User: The target is a RecG-like helicase from Chelatococcus, possibly just one domain of it. The binder is a 73-residue minibinder, and I'd like to go through mutations to it one mutant at a time.
Target sequence: MSMGKGNVDGGMPFAAEPAPSLSTDFLNQYNEVLMIIELAADDAELMETLDEWQPRSYRQHFAKHAQLRFADDALRAYEALAPERRLAFENLRLAMDDVVTSAIRALKQAGEAEERAAIAAASSSLLRRMIEAAASFIRTEGRDWRSFSHAEMQGTIDRLMAHWGRH
Starting binder sequence: MSPARAFLKRILKENGVDLDAIVEEAEDNGDDGELVEKLLSAHLGIDFESKNRRMLLAFLIAEFVEEYEEERR

In silico complex, binder last:
Amino acid sequence: MSMGKGNVDGGMPFAAEPAPSLSTDFLNQYNEVLMIIELAADDAELMETLDEWQPRSYRQHFAKHAQLRFADDALRAYEALAPERRLAFENLRLAMDDVVTSAIRALKQAGEAEERAAIAAASSSLLRRMIEAAASFIRTEGRDWRSFSHAEMQGTIDRLMAHWGRH
Amino acid sequence: MSPARAFLKRILKENGVDLDAIVEEAEDNGDDGELVEKLLSAHLGIDFESKNRRMLLAFLIAEFVEEYEEERR
Repeated sequence: MSMGKGNVDGGMPFAAEPAPSLSTDFLNQYNEVLMIIELAADDAELMETLDEWQPRSYRQHFAKHAQLRFADDALRAYEALAPERRLAFENLRLAMDDVVTSAIRALKQAGEAEERAAIAAASSSLLRRMIEAAASFIRTEGRDWRSFSHAEMQGTIDRLMAHWGRH
Repeated sequence: MSPARAFLKRILKENGVDLDAIVEEAEDNGDDGELVEKLLSAHLGIDFESKNRRMLLAFLIAEFVEEYEEERR
């Protein structure tokens, strides 16, 4: 019974064989560092562990676990994305990496506990929003990609310019 | 004190820009448009190591401006 169900779910040639899907497991690295950033404002040992932060791309994350079937599916789904959607997600990932590294540097330069807490709050709030965008991209198999495209980020700058010009 | 101001200040300081001076001058002149103009000029003048770091700063400026307006309402 259980063996047949597993095989039927994954192996039927004419049934709607499930297409490989993107995996949110990739985002665990950002959820983990987010928690550390939030706590590091008051914890010198956690602050020290941030020195060793090294990001991984989607490919790197799942390639490290390539012997696992879910990792192979996650990689195949990623490589099947339209190139412009994959590029948009890579840009979002690199931006999340920049938030983390900038937050770490800013926390280390801050001289006062209140300033560290403010930096942690701002960077974690921004990172959380980016993680939510990445998760939405993954859950929709790449359909929800335009909110973080390069054109949308340039539009944020343009709206800021127009906002203050209306005095 | 504010979260957006603290984070933006540190990022700008890495690039030689003094946010407190910009804010104080805009407040002294009573011209909030000057604040945005100076922040965008600083943003455009910074030689970023990556395109993503430039975009990060734009998001931080937008968040700071929004906080700044809410505090003055």
What does the binding site look like?

Reply: It is a mostly helical surface. Target residues such as Leu92, Ala95, Val99, Ala122, Leu126, Met153, Ile157, Leu160 and Trp164 give it a broad nonpolar character, while Asp98, Arg105, Glu115 and Arg129 add charge. The binder meets it mainly through its helices 1, 3 and 4. Structures and binding changes alike are computed, not measured in a lab. Each mutant is compared with the best design so far, which at first is the starting binder.

User: Would p.Arg10Phe, in helix 1, be a gain or a loss for binding to the target?

Reply: A gain, by prediction, so it becomes the best design so far. The binder's Arg10 lies against the target's Ala106, Gln109 and Ala110, with a hydrogen bond to the backbone of Gln109 and a salt bridge to Glu115. Phe10 gives up both polar links and rests on the target's Arg105, Ala106 and Gln109. The likely reason is that a large nonpolar ring suits this patch better than a charged side chain does.

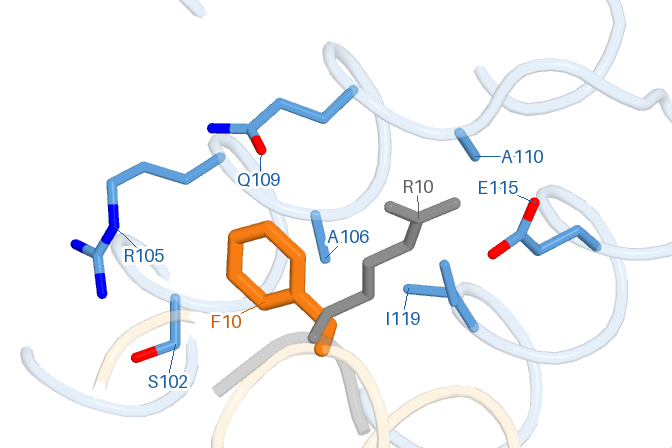
Close-up of p.Arg10Phe, with the old side chain in gray, the new one in orange and target residues, including Arg105, Ala106, Gln109 and Glu115, in blue. Dashes in these pictures mark polar contacts in a single prediction; the text counts only contacts that most of the models share.

User: If we introduced p.Glu69Ile, near the end of helix 4, should we expect the binder to improve?

Reply: No, the prediction shows no meaningful change, and the best design so far stays as it is. The binder's Glu69 only grazes the target's Trp164, whereas Ile69 sits firmly against it. Elsewhere, the binder's Asn52 picks up a hydrogen bond to the target's His150, but its Met55 loses Ile157. The extra nonpolar contact at the edge of the site may simply be offset by that loss.

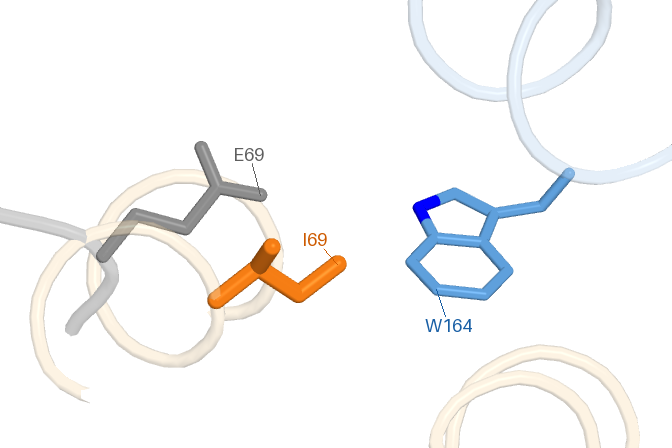
Close-up of p.Glu69Ile beside the target's Trp164.

User: Would you be so kind as to tell me whether the p.Glu69Leu mutant binds the target more tightly or more loosely than the best design so far?

Reply: Neither; it is predicted to bind about as well, and it isn't carried forward. Leu69 loses even the light touch that the binder's Glu69 has on the target's Trp164, and keeps no steady contact of its own. Since so little is lost, this position seems to matter little in the present design.

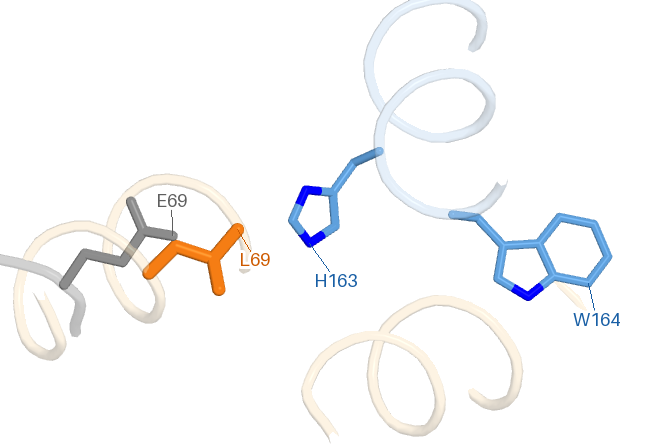
Close-up of p.Glu69Leu, with the target's His163 and Trp164.

User: Should the triple mutant p.Val36Phe, p.Met55Tyr and p.Leu60Val go into the affinity-maturation round? The first is in helix 3, the others in helix 4.

Reply: No; together they are predicted to weaken binding, so the best design so far is unchanged. Phe36 sits more firmly on the target's Trp164 than the binder's Val36 does. Tyr55 gains a hydrogen bond to the target's His150 and keeps Met153, but loses Ile157. Position 60 grazes Leu126 either way. One possible cause is the nonpolar contact given up at position 55, but the three mutations aren't separated.

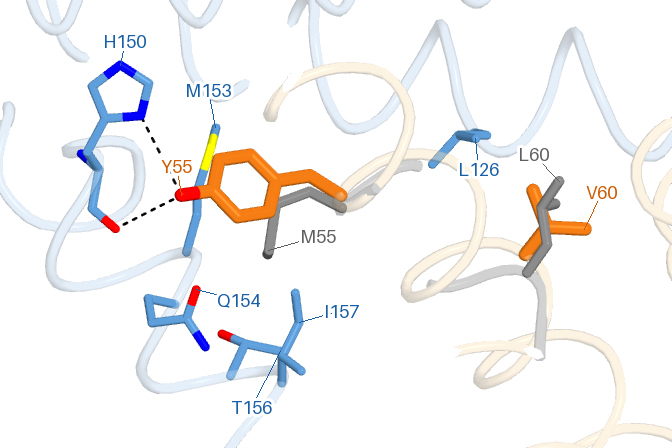
Close-up of p.Met55Tyr and p.Leu60Val, with target residues including Leu126, His150, Met153 and Ile157.

User: Would p.Glu37Arg, p.Leu40Tyr and p.Asn52His, introduced together, be a gain or a loss for binding to the target?

Reply: A gain, by prediction, and all three are carried forward. In helix 3, Glu37 has no steady target contact and Arg37 only brushes His167. Tyr40 trades the target's Leu160 for Ile157 while keeping Met161. In helix 4, the binder's Asn52 makes only light contacts, whereas His52 settles against the target's Leu94 and Ala95 and forms a hydrogen bond to Asp98. That polar link to an acidic residue is a plausible contributor, though no single mutation can claim the gain.

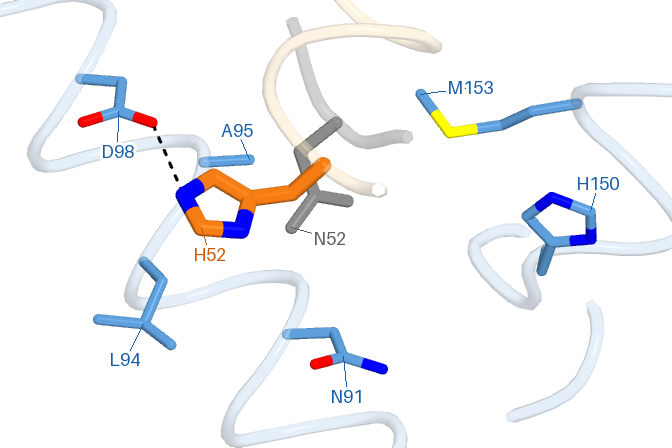
Close-up of p.Asn52His, with target residues including Leu94, Ala95, Asp98 and His150.

User: If we introduced p.Glu14Tyr in helix 1 and p.Glu63Thr in helix 4, should we expect the binder to improve?

Reply: No, expect a steep decline: the prediction no longer places the mutant reliably on the target. Both mutations are dropped. In the best design so far, the binder's Glu14 forms a salt bridge with the target's Arg105, and its Glu63 forms one with Arg129. Neither Tyr nor Thr carries the negative charge needed to replace them, which may be why the pair fails. The new contacts can't be read, nor can the blame be divided.

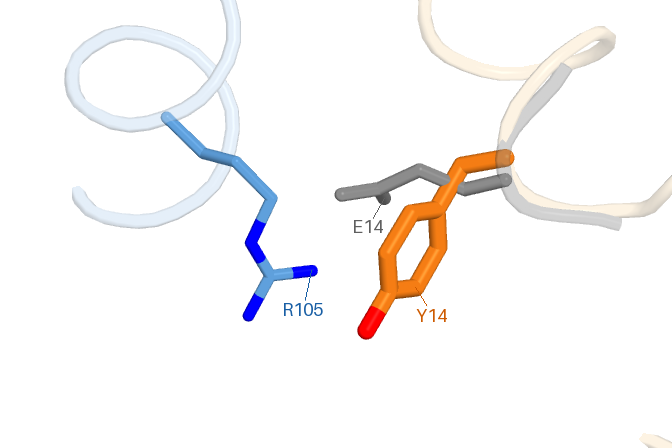
Close-up of p.Glu14Tyr, with the target's Arg105.

User: Would you be so kind as to tell me whether the p.Leu56Phe mutant, changed in the middle of helix 4, binds more tightly or more loosely than the best design so far?

Reply: More tightly, by prediction, and it becomes the best design so far. The binder's Leu56 touches the target's Asp98 and Val99. Phe56 keeps both and also reaches Ser102 and Leu126. Nearby, the binder's Phe59 gains Met130, while Ala6 loses Ala118. As this mutation is tested alone, the gain is its own, and the larger nonpolar side chain probably fills this part of the site better.

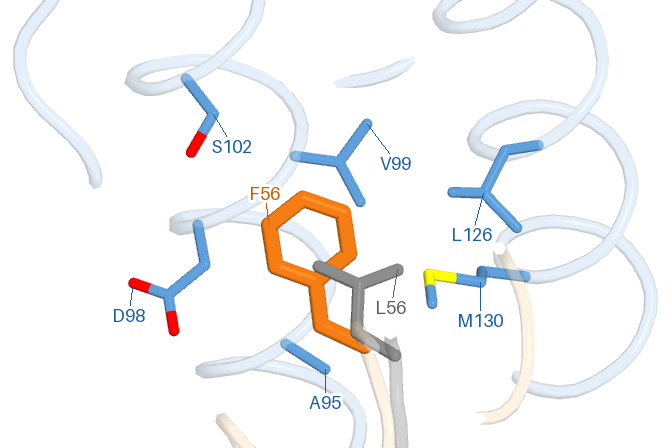
Close-up of p.Leu56Phe, with target residues including Asp98, Val99, Ser102 and Leu126.

User: Should p.Asp31Tyr, in the loop before helix 3, go into the affinity-maturation round?

Reply: Optional; binding is predicted to be about the same, so the best design so far stands. The binder's Asp31 only skims the target's His167, and Tyr31 has no steady target contact at all. With so little interface here to begin with, a neutral result is unsurprising.

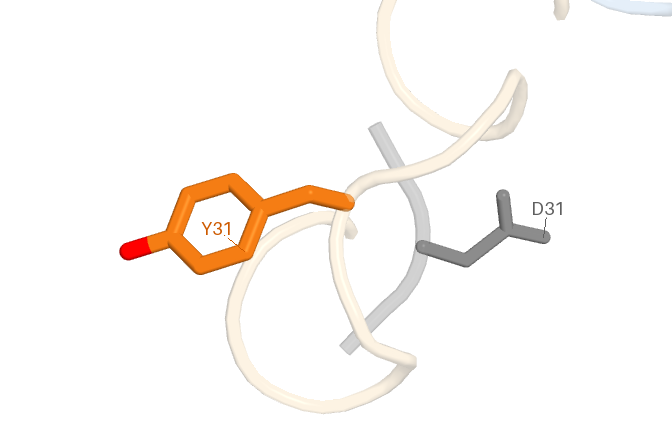
Close-up of p.Asp31Tyr, with the old binder laid onto the new pose and no target residue near enough to be drawn.

User: Would p.Ala4Val in helix 1 and p.Gly33Met in helix 3 be a gain or a loss for binding to the target?

Reply: A loss, by prediction, and neither is kept. Position 4 lightly touches the target's Ala122 before and after. Met33 does gain a firm contact with Trp164, which Gly33 merely brushes. Yet the binder's Phe7 loses Ala106, Met55 loses Leu92 and Phe59 loses Met130. The new bulk may shift the binder slightly, costing more than it earns, but the two mutations can't be told apart.

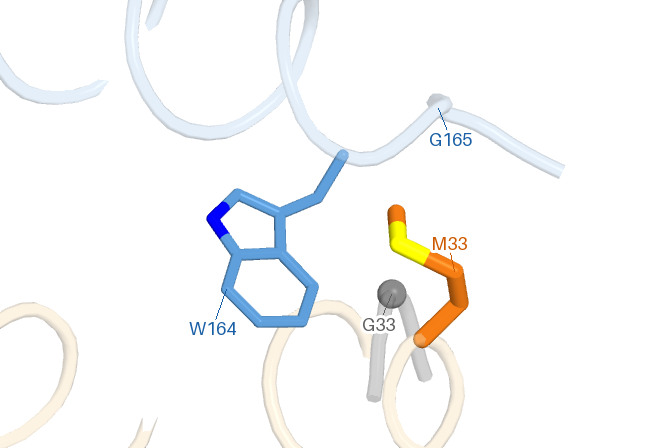
Close-up of p.Gly33Met, with the target's Trp164 and Gly165.

User: If we introduced p.Asp31Gln and p.Val65Gly, should we expect the binder to improve?

Reply: No, expect a severe decline, with no reliable placement of the mutant on the target. The best design so far is kept. Its Asp31 makes only slight contact with the target's His167, but its Val65, in helix 4, rests against Leu160 and Trp164. Glycine has no side chain to fill that nonpolar spot. Position 31 has already tolerated Tyr, so suspicion falls on p.Val65Gly, without proof.

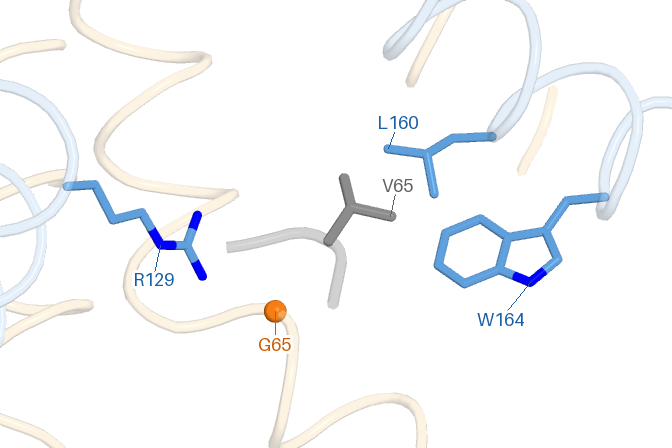
Close-up of p.Val65Gly, with the mutant laid onto the earlier design's pose beside the target's Arg129, Leu160 and Trp164.

User: Would you be so kind as to tell me whether the p.Arg37Ser, p.His52Tyr and p.Phe56Leu mutant binds more tightly or more loosely than the best design so far?

Reply: Far more loosely, by prediction, so none of the three is carried forward. Ser37 loses the contact that the binder's Arg37 has with the target's Met161. Tyr52 swaps the hydrogen bond to Asp98 for one to Asn91. Leu56 no longer reaches Asp98 or Ser102. Undoing the helpful Phe56 probably contributes through lost nonpolar bulk, but the shares of the other two are unknown.

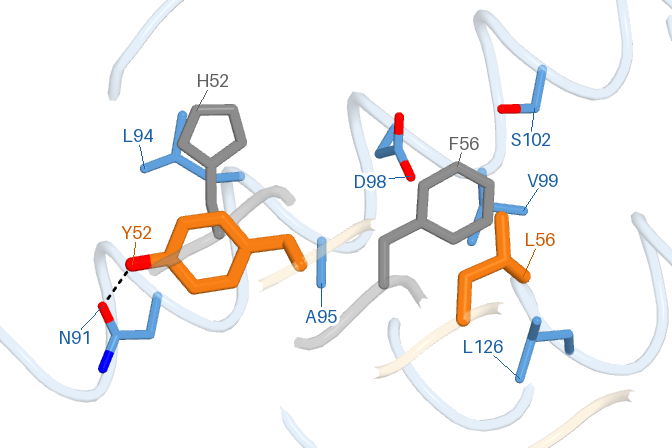
Close-up of p.His52Tyr and p.Phe56Leu, with target residues including Asn91, Asp98, Val99 and Leu126.

User: Should p.Val36Ile, in helix 3, go into the affinity-maturation round?

Reply: Optional; binding is predicted to be essentially unaffected, and the best design so far keeps Val36. That side chain lies against the target's Met161 and Trp164, and Ile36 holds on to Trp164 but not Met161. The two side chains are similar in size and both nonpolar, which probably explains the small effect.

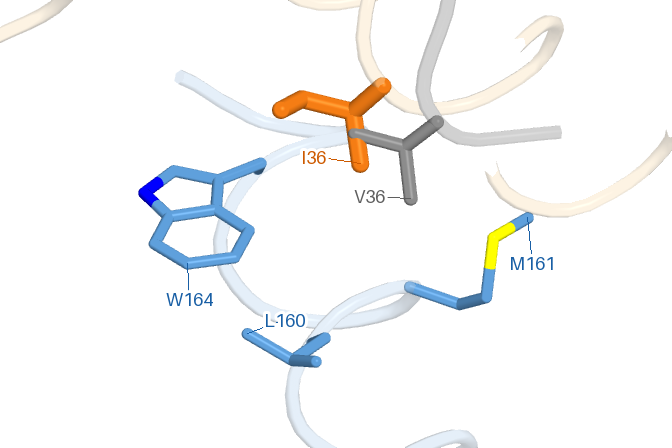
Close-up of p.Val36Ile, with the target's Leu160, Met161 and Trp164.

User: Would p.Pro3Glu and p.Ala4Leu in helix 1, combined with p.Arg53Lys in helix 4, be a gain or a loss for binding to the target?

Reply: Neither one, by prediction; the best design so far is unchanged. Glu3 keeps the contacts of the binder's Pro3 with the target's Ala118, Ala121 and Ala122, and position 4 still only grazes Ala122. Lys53 forms a salt bridge with Asp98, which Arg53 touches just lightly. Against that, the binder's Phe7 loses Ala106, and His52 loses Asn91 and Ala95. These gains and losses may roughly cancel.

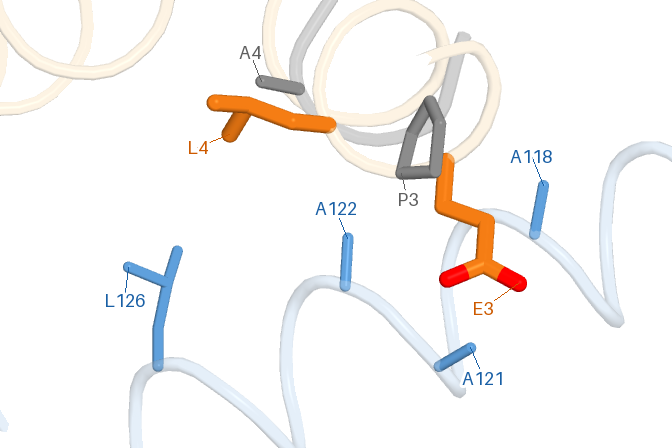
Close-up of p.Pro3Glu and p.Ala4Leu, with the target's Ala118, Ala121, Ala122 and Leu126.

User: If we introduced p.Lys51Pro and p.Met55Ile, both in helix 4, should we expect the binder to improve?

Reply: Yes, improvement is predicted, and both become part of the best design so far. Position 51 only brushes the target's Asn91 either way. Ile55 keeps Asn91, Leu92 and Ala95 but gives up Met153. Elsewhere, the binder's Leu35 gains Trp164, Arg54 gains a hydrogen bond to His150, and Phe59 gains Arg129. The benefit seems to come more from these neighbors than from the changed side chains, and the pair can't be split.

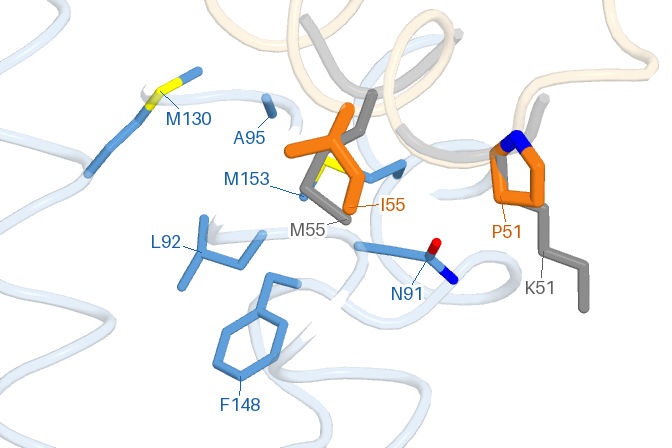
Close-up of p.Met55Ile and p.Lys51Pro, with target residues including Asn91, Leu92, Ala95 and Met153.

User: Would you be so kind as to tell me whether the p.Leu44Tyr, p.Glu63Gln and p.Val65Ile mutant binds more tightly or more loosely than the best design so far?

Reply: Neither; it is predicted to bind about as well, and the best design so far stays. Tyr44, in helix 3, gains a hydrogen bond to the target's Gln154. Gln63 loses the salt bridge to Arg129 and the hydrogen bond to Ser125, gaining one to the backbone of Ala122. Ile65 keeps Leu160 and Trp164, as expected of a similar nonpolar side chain. The new polar links may offset the lost ones.

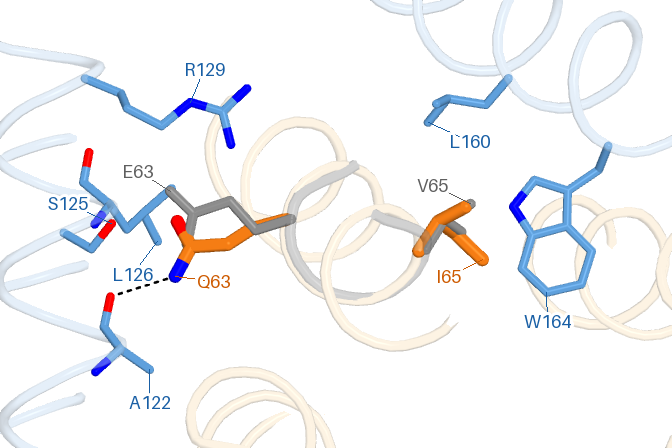
Close-up of p.Glu63Gln and p.Val65Ile, with target residues including Ala122, Arg129, Leu160 and Trp164.

User: Should p.Arg5Glu in helix 1 and p.Leu44Lys in helix 3 go into the affinity-maturation round?

Reply: No; the pair is predicted to weaken binding, so it is set aside. Position 5 has no steady target contact before or after, and Lys44 loses the light touch that the binder's Leu44 has on Gln154. Other binder residues also lose ground: Tyr40 lets go of Gln154, while Leu60 and Glu63 let go of Leu126. Why these two mutations would cause that isn't clear from the contacts.

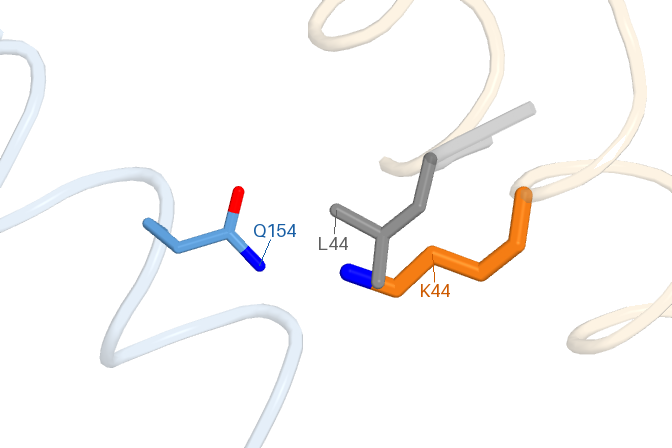
Close-up of p.Leu44Lys, with the target's Gln154.

User: Would p.Pro3Trp, at the start of helix 1, be a gain or a loss for binding to the target?

Reply: A large loss, by prediction, and it isn't carried forward. Trp3 still touches the same target residues as the binder's Pro3: Ala118, Ala121 and Ala122. Farther away, the binder's Tyr40 loses Gln154, and Glu63 loses Leu126 and Arg129, though Arg53 gains a salt bridge to Asp98. Perhaps so large a side chain is a poor fit over small alanines, but the contacts don't fully account for a drop this big.

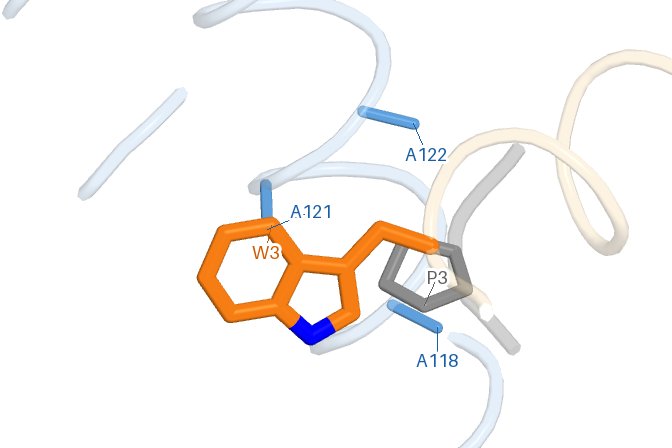
Close-up of p.Pro3Trp, with the target's Ala118, Ala121 and Ala122.

User: If we introduced p.Glu14Tyr, p.Asp32Lys and p.Phe59Lys, should we expect the binder to improve?

Reply: No, expect a severe decline; again, the mutant can't be placed on the target with any confidence. The best design so far holds. There, the binder's Glu14 pairs with the target's Arg105, Asp32 rests on Trp164, and Phe59 sits among Leu126, Arg129, Met130 and Met153. Lys59 would put a positive charge in a largely nonpolar pocket beside an arginine, a likely problem. Still, three mutations change at once, so none can be singled out.

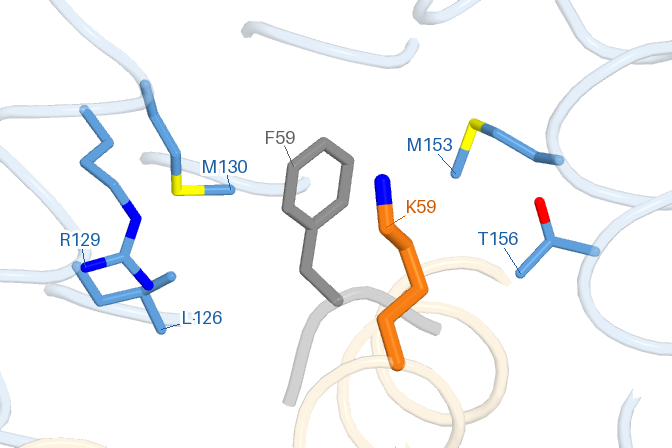
Close-up of p.Phe59Lys, with target residues including Leu126, Arg129, Met130 and Met153.

User: Would you be so kind as to tell me whether the p.Ala6Leu, p.Arg54Lys and p.Glu69Pro mutant binds more tightly or more loosely than the best design so far?

Reply: Far more loosely, by prediction, and all three are left out. Leu6 gains the target's Glu115 and firmer contact with Ile119. Lys54 keeps the binder's hydrogen bond to His150. Pro69 stays against Trp164 but loses the hydrogen bond that Glu69 makes to His163. Proline also tends to disturb a helix, which could matter here, but the contacts don't settle which mutation does the harm.

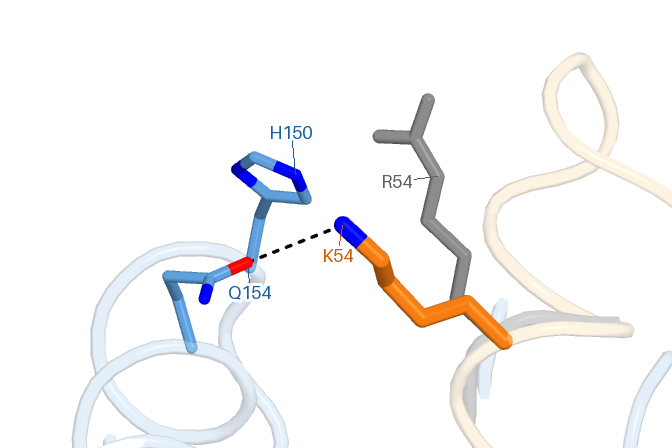
Close-up of p.Arg54Lys, with the target's His150 and Gln154.

User: So which design ends up as the best, and how does it compare with the start?

Reply: It is the mutant that added p.Lys51Pro and p.Met55Ile, on top of p.Arg10Phe, p.Glu37Arg, p.Leu40Tyr, p.Asn52His and p.Leu56Phe. It is predicted to bind far better than the starting binder, with a confidently modelled interface. Whether it really binds is unknown.
Final binder sequence: MSPARAFLKFILKENGVDLDAIVEEAEDNGDDGELVRKLYSAHLGIDFESPHRRIFLAFLIAEFVEEYEEERR

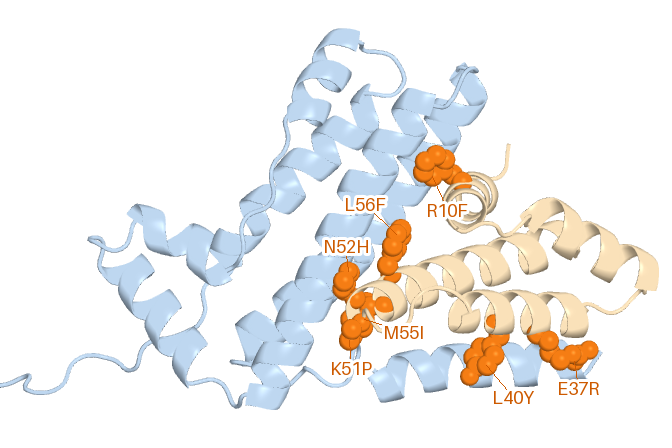
The whole final complex, with the target in pale blue, the binder in pale orange and the side chains that differ from the start as orange spheres.

User: What does this target want from a binder?

Reply: The predictions favor nonpolar bulk along the middle of the interface. The clearest cases are Phe at positions 10 and 56, each of which helps when introduced alone. Phe10 lies against the target's Arg105, Ala106 and Gln109; Phe56 reaches Asp98, Val99, Ser102 and Leu126. Phe59 fills a neighboring pocket, and the one mutant that puts Lys there fails, though alongside two other mutations.

Toward the target's Trp164, positions 36 and 65 suit medium-sized nonpolar side chains. Val and Ile look interchangeable at 36, and Ile at 65 is tolerated in a neutral combination. Gly65 and Phe36 appear only in mutants that do worse, with other mutations present.

Polar groups help most where they meet a partner. His52 bonds to the target's Asp98 and Tyr40 to Gln154 and Asp158; both arrived in a winning combination. Glu14 pairs with Arg105, and both mutants that replace it fail, though never on its own. Glu63 pairs with Arg129, but Gln63 is tolerated in one combination, so that charge may not be essential.

At position 3, which faces small alanines, avoid Trp; Pro works, and Glu is tolerated in a neutral combination. Position 69 accepts Ile or Leu in an earlier design, while Pro appears only in a combination that does much worse. Finally, a new contact isn't enough by itself: Met33 gains Trp164, yet its mutant is predicted to bind less well. What seems to count is whether the rest of the interface stays in place.